# Fitting a minibinder to an acyl carrier protein

A binder for this acyl carrier protein from Burkholderiales faced a mixed chemical problem. The site was a largely helical surface where leucines, alanines and a phenylalanine lay among charged and polar side chains, so covering the greasy groups also meant accommodating their hydrophilic neighbours. All structures and binding outcomes described here were computed rather than measured.

Target sequence: MRPRLFREDQQLLALAALRVDDSICEFAREFDCRKVDTWIIRAVYEQLQMRLRHLHPAFPVRADDRLKEDLFLDDDDLEMDLVHEIEERTGRSLKDFSANPCRGKVVTVSDLVLFFQAQPKAESAT

Starting binder, a helical protein of 71 residues: SPREALKEGALRVIEEGKAEIAELEAAGEDTSELRELVAQLEFLVKSVNHPDFKYIFREAQKGKKFKVFSQ

Structure prediction before any mutation:
């Protein structure tokens, strides 16, 4: 194991220790549930936990975590798997995001939630 | 439980870190940073079941960062 990868794992475990009492409830409180679909909040939280399950089966994610800098998810994790799983779970289409105000600005977990909130639900083209 | 999950993850990473330390030492490489990271995880494992774990761990993280002069 390279020291850099070990450092990332140690940093994530230390972060989880500081958040040992956190649950999805603490995460959800960061959003106005009248404006943000709770299904999107849950899908993002749970899919991020799935990506981190090699270290912790239920990693206590927070809304202000940076996807790359704090959670160490690379572009392949984000673009190949994560966003497509969230699209599938939420029905929020990735087909066209040209009008999405979060386009090109997704850095944090909360940015990802709001990005999907701004996407239309998938529908038939007929 | 959250505390047992944290302990299990930490123990796995400790084992991997110790194996890497052994390889690097055999090659004559510096291991001081990696040993410090392993020590932090070992403290996590020792303290994870303490009733005040969160507070104790947070204070230990602070002390480690600012003990340059006392080491």
């Amino acid at each position: 194991m390279r020291p850099r990868l070990f450092r990332e794992d140690q940093q994530l475990l230390a972060l989880a220790a500081l958040r040992v009492d956190d649950s999805i409830c603490e995460f959800a409180r960061e959003f106005d549930c009248r404006k943000v679909d709770t299904w999107i909040i849950r899908a993002v939280y749970e899919q991020l936990q799935m990506r981190l399950r090699h270290l912790h089966p239920a990693f206590p994610v927070r809304a202000d975590d940076r996807l790359k800098e704090d959670l160490f998810l690379d572009d392949d994790d984000l673009e190949m798997d994560l966003v497509h799983e969230i699209e599938e779970r939420t029905g929020r289409s990735l087909k066209d995001f040209s009008a999405n105000p979060c386009r090109g600005k997704v850095v944090t977990v909360s940015d990802l939630v709001l990005f999907f909130q701004a996407q239309p639900k998938a529908e038939s083209a007929t | 439980s959250p505390r047992e999950a944290l302990k299990e993850g930490a123990l796995r990473v400790i084992e991997e870190g110790k194996a890497e330390i052994a390889e690097l030492e055999a090659a004559g490489e510096d291991t001081s940073e990696l040993r410090e990271l392993v020590a932090q995880l070992e403290f996590l494992v020792k303290s994870v079941n303490h009733p005040d774990f969160k507070y104790i761990f947070r204070e230990a993280q602070k002390g480690k960062k600012f003990k340059v002069f006392s080491q």

Edits always refer to the binder, and each mutant was built on and compared with the best design so far.

## 1. Mutant A10L

A10L ranked far worse and was dropped. The alanine, in binder helix 1, had only grazed target L13, and with leucine no reliable complex was predicted. The position probably lacked room for a larger side chain.

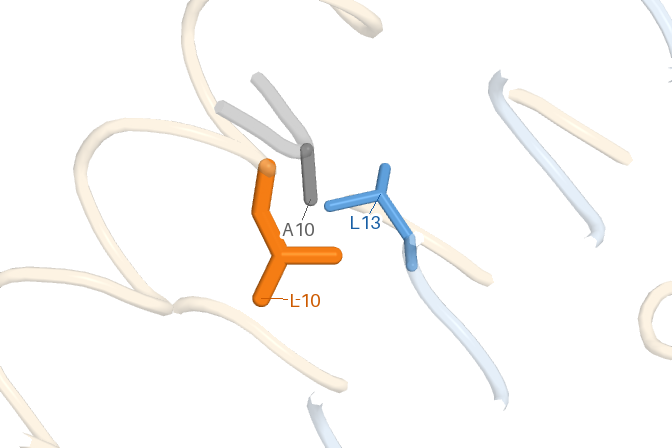
A10L beside target L13, with the old side chain gray, the new one orange and target residues blue. In every panel, a dashed line is a polar contact in that particular model; the text follows the consensus of the predictions, so the two can differ.

## 2. Mutant E16R, K54Q, Q61L

Together, E16R, K54Q and Q61L improved predicted binding, giving a new best design so far. In helix 1, E16 had placed a negative charge near target D9; arginine formed a salt bridge there and also lay against target F6. In helix 3, K54 and Q61 had made only glancing contacts. Q54 hydrogen-bonded to the backbone of target L18 and touched target V20, while L61 gave target L18 a nonpolar partner. Each change made chemical sense, but none could be credited separately.

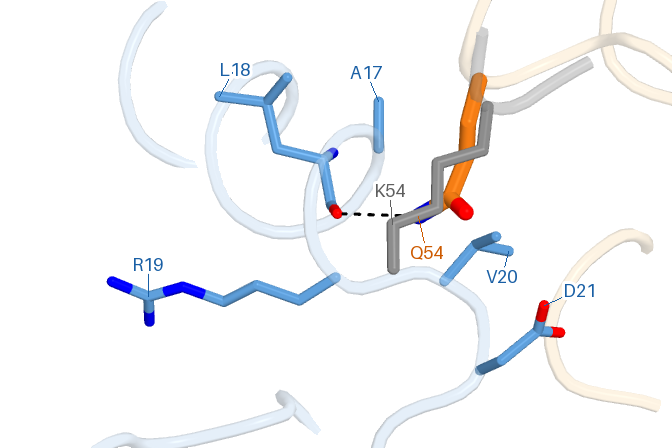
K54Q with target A17, L18, R19, V20 and D21.

## 3. Mutant L6Y

With L6Y, predicted affinity decreased sharply, and leucine stayed. From helix 1 it had covered target L13, A16 and A17, whereas tyrosine gave no dependable binding arrangement. A broad ring with a hydroxyl group may have fitted this aliphatic patch poorly.

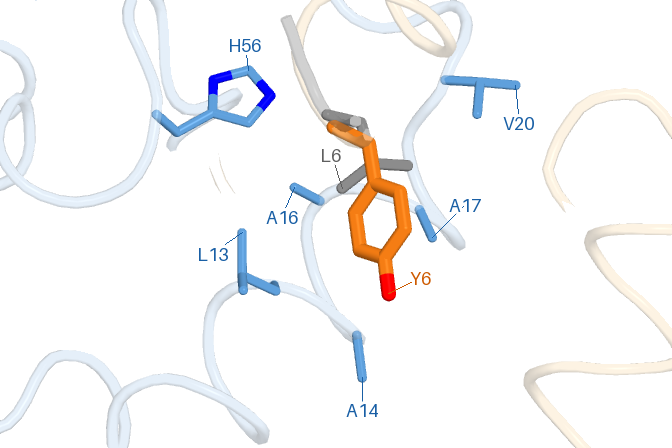
L6Y with target L13, A16, A17 and their neighbours.

## 4. Mutant L44G

L44G was predicted to bind more weakly and was not kept. The helix 2 leucine had only brushed target L13 and A17, yet with glycine the binder shifted and its Q40 lost a hydrogen bond to target Q10. Removing the side chain may have left a gap or loosened the helix.

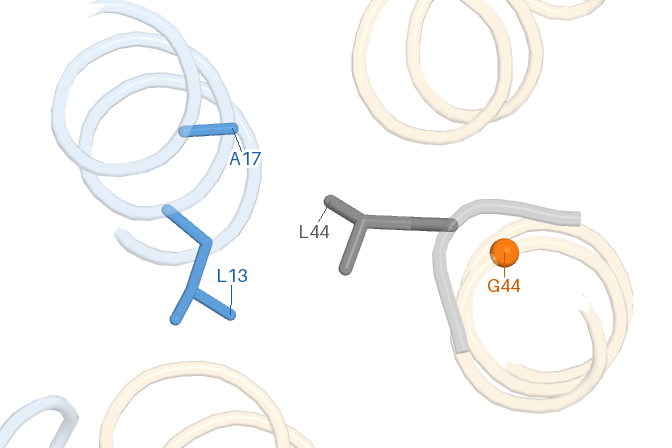
L44G with target L13 and A17.

## 5. Mutant A10K, F57Q, K67L

The combination of A10K, F57Q and K67L ranked far worse and was discarded. No convincing complex emerged. Lysine added bulk and charge beside target L13, and glutamine replaced a helix 3 ring that had covered target A14, A17 and L18. Either could have been damaging. K67, in helix 4, had hydrogen-bonded to target Q10 through its backbone, so the part played by its side chain was unclear.

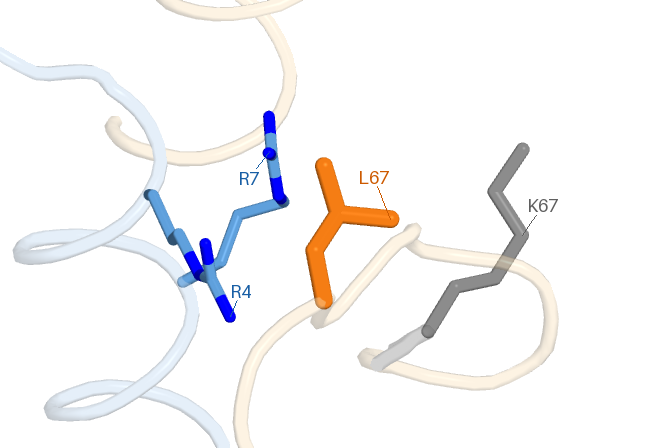
K67L with target R4 and R7, the mutant laid onto the earlier design's pose.

## 6. Mutant A10L, L41I, F69Q

Predicted binding was greatly reduced by A10L, L41I and F69Q, and none was retained. L41 in helix 2 had lightly touched target Q10 and L13, and F69 in helix 4 had rested against target R7. The mutant could not be placed reliably, but A10L alone had done the same, so little was learned about the other edits.

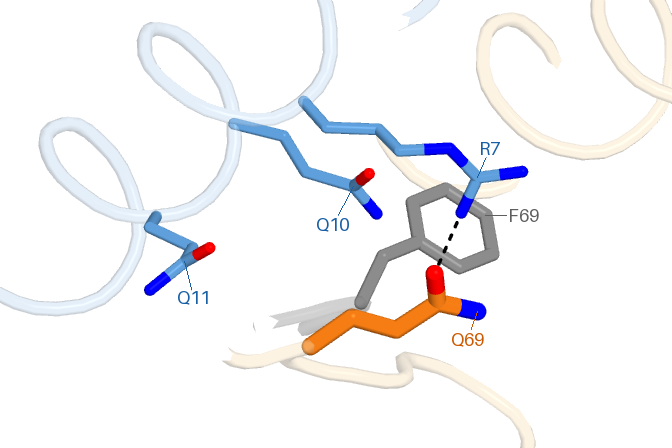
F69Q with target R7, Q10 and Q11.

## 7. Mutant A10I, R58V

A10I with R58V ranked far worse and was set aside. Isoleucine made fuller contact with target L13 than alanine had, and valine in helix 3 preserved the arginine's contact with target L18. However, binder L6 lost target L13, binder R16 lost target F6, and binder Q40 lost its hydrogen bond. Bulk at position 10 may have disturbed the wider fit, although R58V could have contributed.

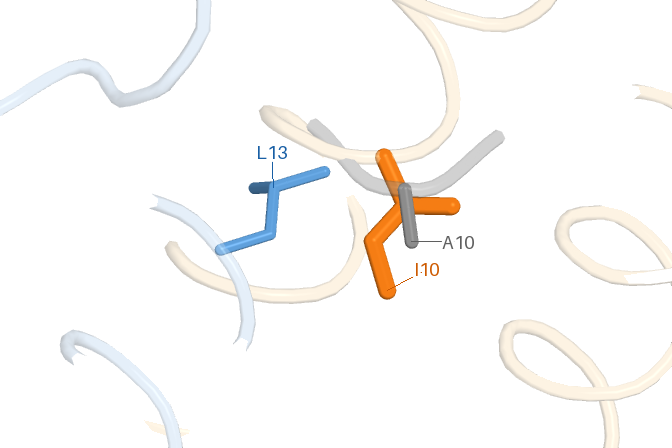
A10I beside target L13.

## 8. Mutant L6Q

L6Q was predicted to bind much more weakly, so leucine again remained. Its contacts with target L13, A16 and A17 gave way to an uncertain complex. Glutamine is close to leucine in size but polar; taken with the tyrosine result, this suggested that the patch favored a purely aliphatic partner.

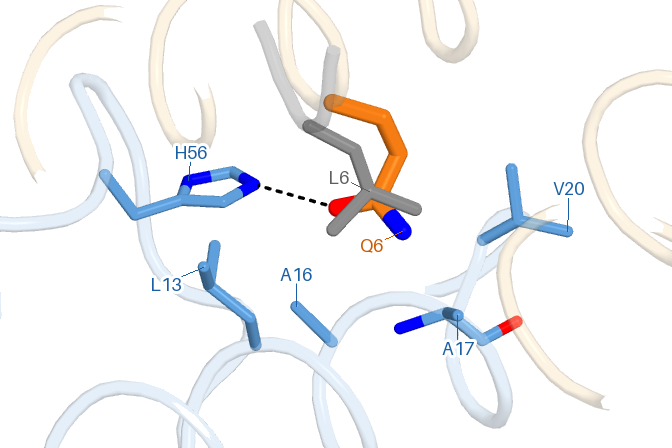
L6Q with target L13, A16, A17, V20 and H56.

## 9. Mutant A10L, R16F, E20K

Predicted affinity decreased steeply with A10L, R16F and E20K, which were all dropped. No trustworthy arrangement was found. Phenylalanine could not replace the salt bridge from R16 to target D9, and lysine reversed the charge of a helix 1 residue lying against target M1 and F6. Still, A10L by itself could account for the outcome.

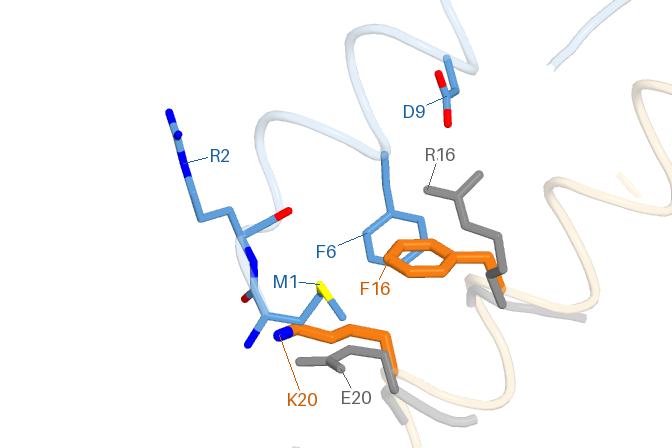
R16F and E20K with target M1, R2, F6 and D9, the mutant laid onto the earlier design's pose.

## 10. Mutant L34D, L44M

L34D and L44M ranked better as a pair and were carried forward. L34 in helix 2 had leaned on target F6; aspartate kept that contact and added salt bridges to target R4 and R7. Farther along the helix, flexible methionine settled against target L13 and A17, which leucine had only skimmed. Binder V38 and L41 also gained nonpolar contacts, while F66 and K67 lost theirs with target Q10. Charge pairing, closer packing or both may have explained the gain.

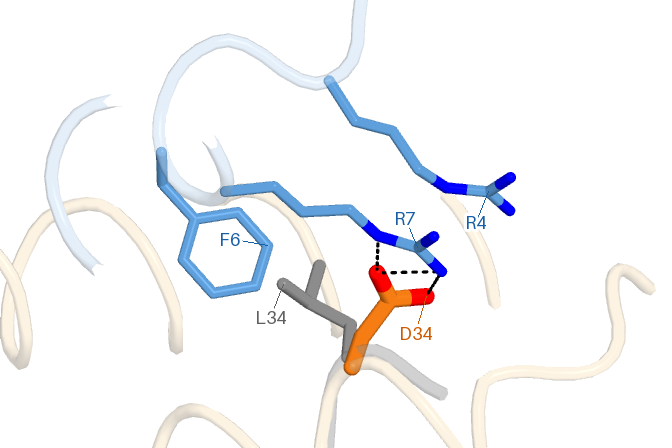
L34D with target R4, F6 and R7, the old binder laid onto the new pose.

## 11. Mutant E33H, L37F

E33H and L37F together greatly reduced predicted binding and were not adopted. Histidine lost the salt bridge from E33 to target R7, and the one from binder D34 to that arginine also disappeared. One turn along helix 2, phenylalanine kept the leucine's contacts with target F6, R7 and Q10 and added a backbone hydrogen bond to the last. Lost charge pairing or crowding by the ring could have been responsible.

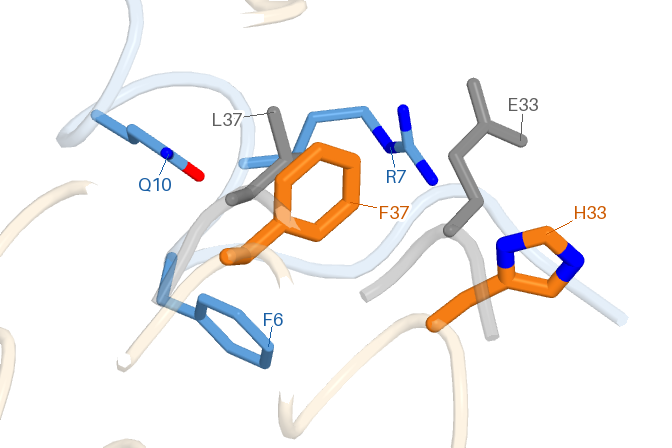
L37F and E33H with target F6, R7 and Q10.

## 12. Mutant L37A

L37A was predicted to bind more tightly and became the best design so far. Alanine still touched target F6 and Q10 but gave up the leucine's contact with target R7, while binder E20 gained one with target R4. A smaller side chain may have let the surfaces settle together, a reading consistent with the phenylalanine mutant.

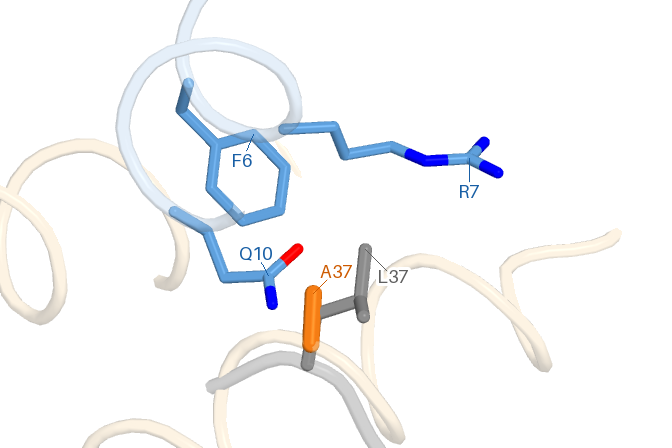
L37A with target F6, R7 and Q10.

## 13. Mutant K67G, V68E

K67G and V68E left predicted binding essentially unchanged and were not kept. Neither helix 4 position had a persistent target contact before or after, which probably explained the tolerance.

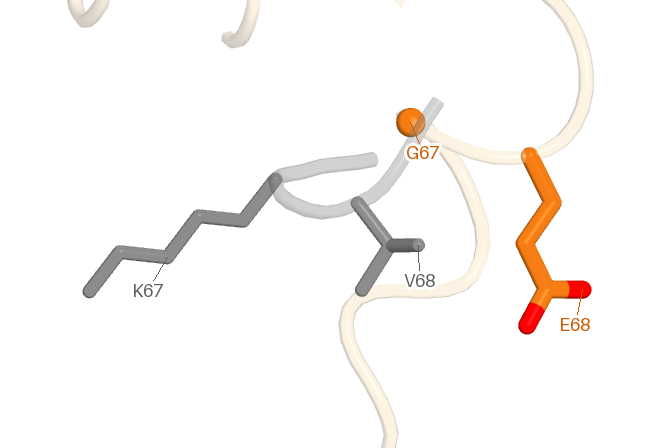
K67G and V68E, the old binder laid onto the new pose, with no target residue close enough to be drawn.

## 14. Mutant S47V

S47V ranked about the same, and serine was retained. Neither side chain engaged the target steadily from this helix 2 position, so valine's added nonpolar surface apparently had nothing there to cover.

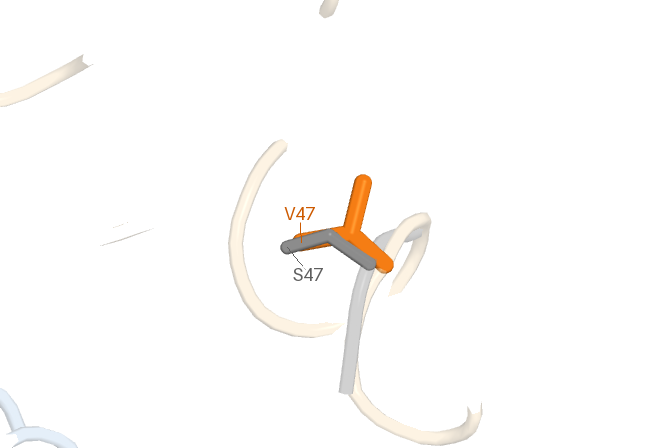
S47V, with no target residue close enough to be drawn.

## 15. Mutant G63N

Predicted affinity decreased with G63N, so glycine stayed. Neither residue held a lasting target contact from helix 3, and local contacts did not explain the result. Elsewhere, binder E20 and L24 lost target R4 while binder L24 and D34 picked up target R2, hinting at an indirect effect.

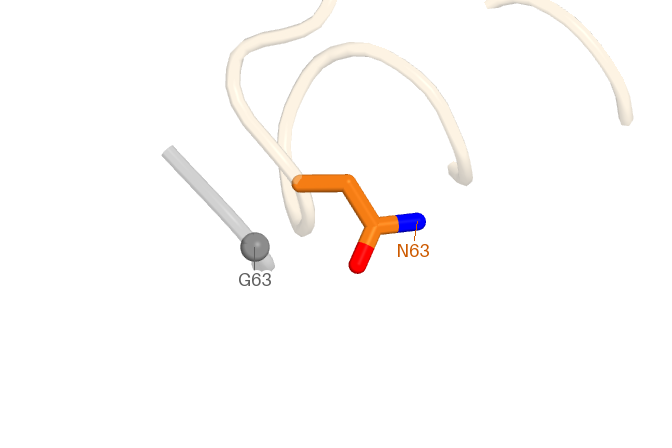
G63N, with no target residue close enough to be drawn.

## 16. Mutant L41R

L41R ranked far worse and was discarded. The helix 2 leucine had nestled against target Q10 and L13, whereas arginine yielded no credible complex. A long, charged side chain was probably hard to bury there without an acidic partner.

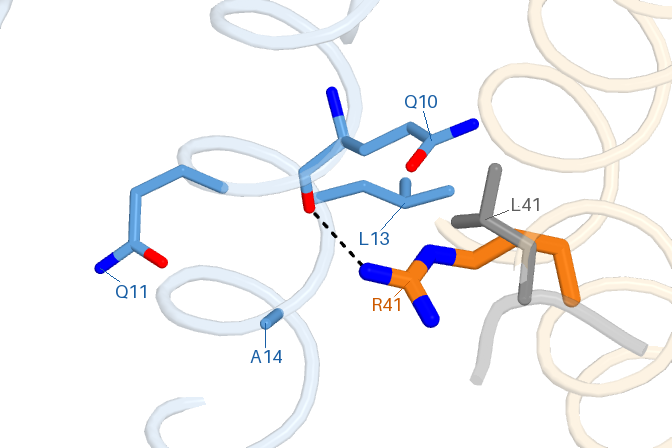
L41R with target Q10, Q11, L13 and A14.

## What the predictions favor

The overall best was mutant 12, carrying E16R, L34D, L37A, L44M, K54Q and Q61L. It ranked far better than the starting design, and its interface was predicted with confidence.

Final sequence: SPREALKEGALRVIERGKAEIAELEAAGEDTSEDREAVAQLEFMVKSVNHPDFQYIFREALKGKKFKVFSQ

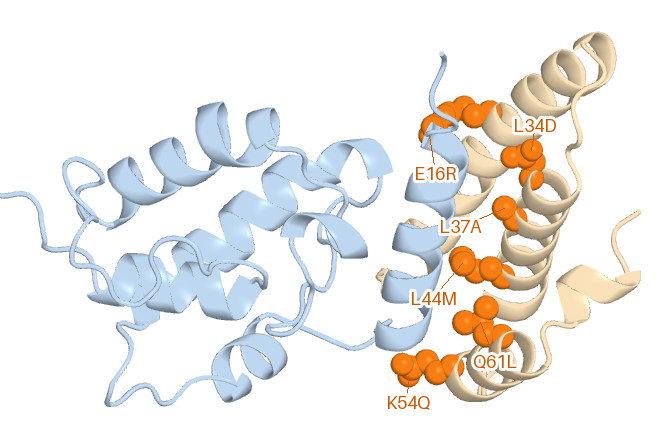
The final complex, with the target pale blue, the binder pale orange and side chains that differ from the start as orange spheres.

The predictions favored nonpolar cover for the target's L13, A14, A16, A17 and L18, supplied by binder L6, V13, L41, M44, F53, F57 and L61. Single edits supported leucine at binder positions 6 and 41 and a side chain at 44. They also favored alanine over leucine at 10 and 37, where small size appeared to matter more than added contact.

Around this core, the favored design matched charges and hydrogen bonds. Binder R16 paired with target D9, binder E33 and D34 with target R7, and binder D34 also with target R4. Binder Q40 bonded to target Q10, and binder Q54 to the backbone of target L18. None of these pairings was tested by a single edit.

The changes to avoid, on these predictions, were bulk at binder position 10, tyrosine or glutamine at 6, arginine at 41, glycine at 44, asparagine at 63, and the combination of histidine at 33 with phenylalanine at 37.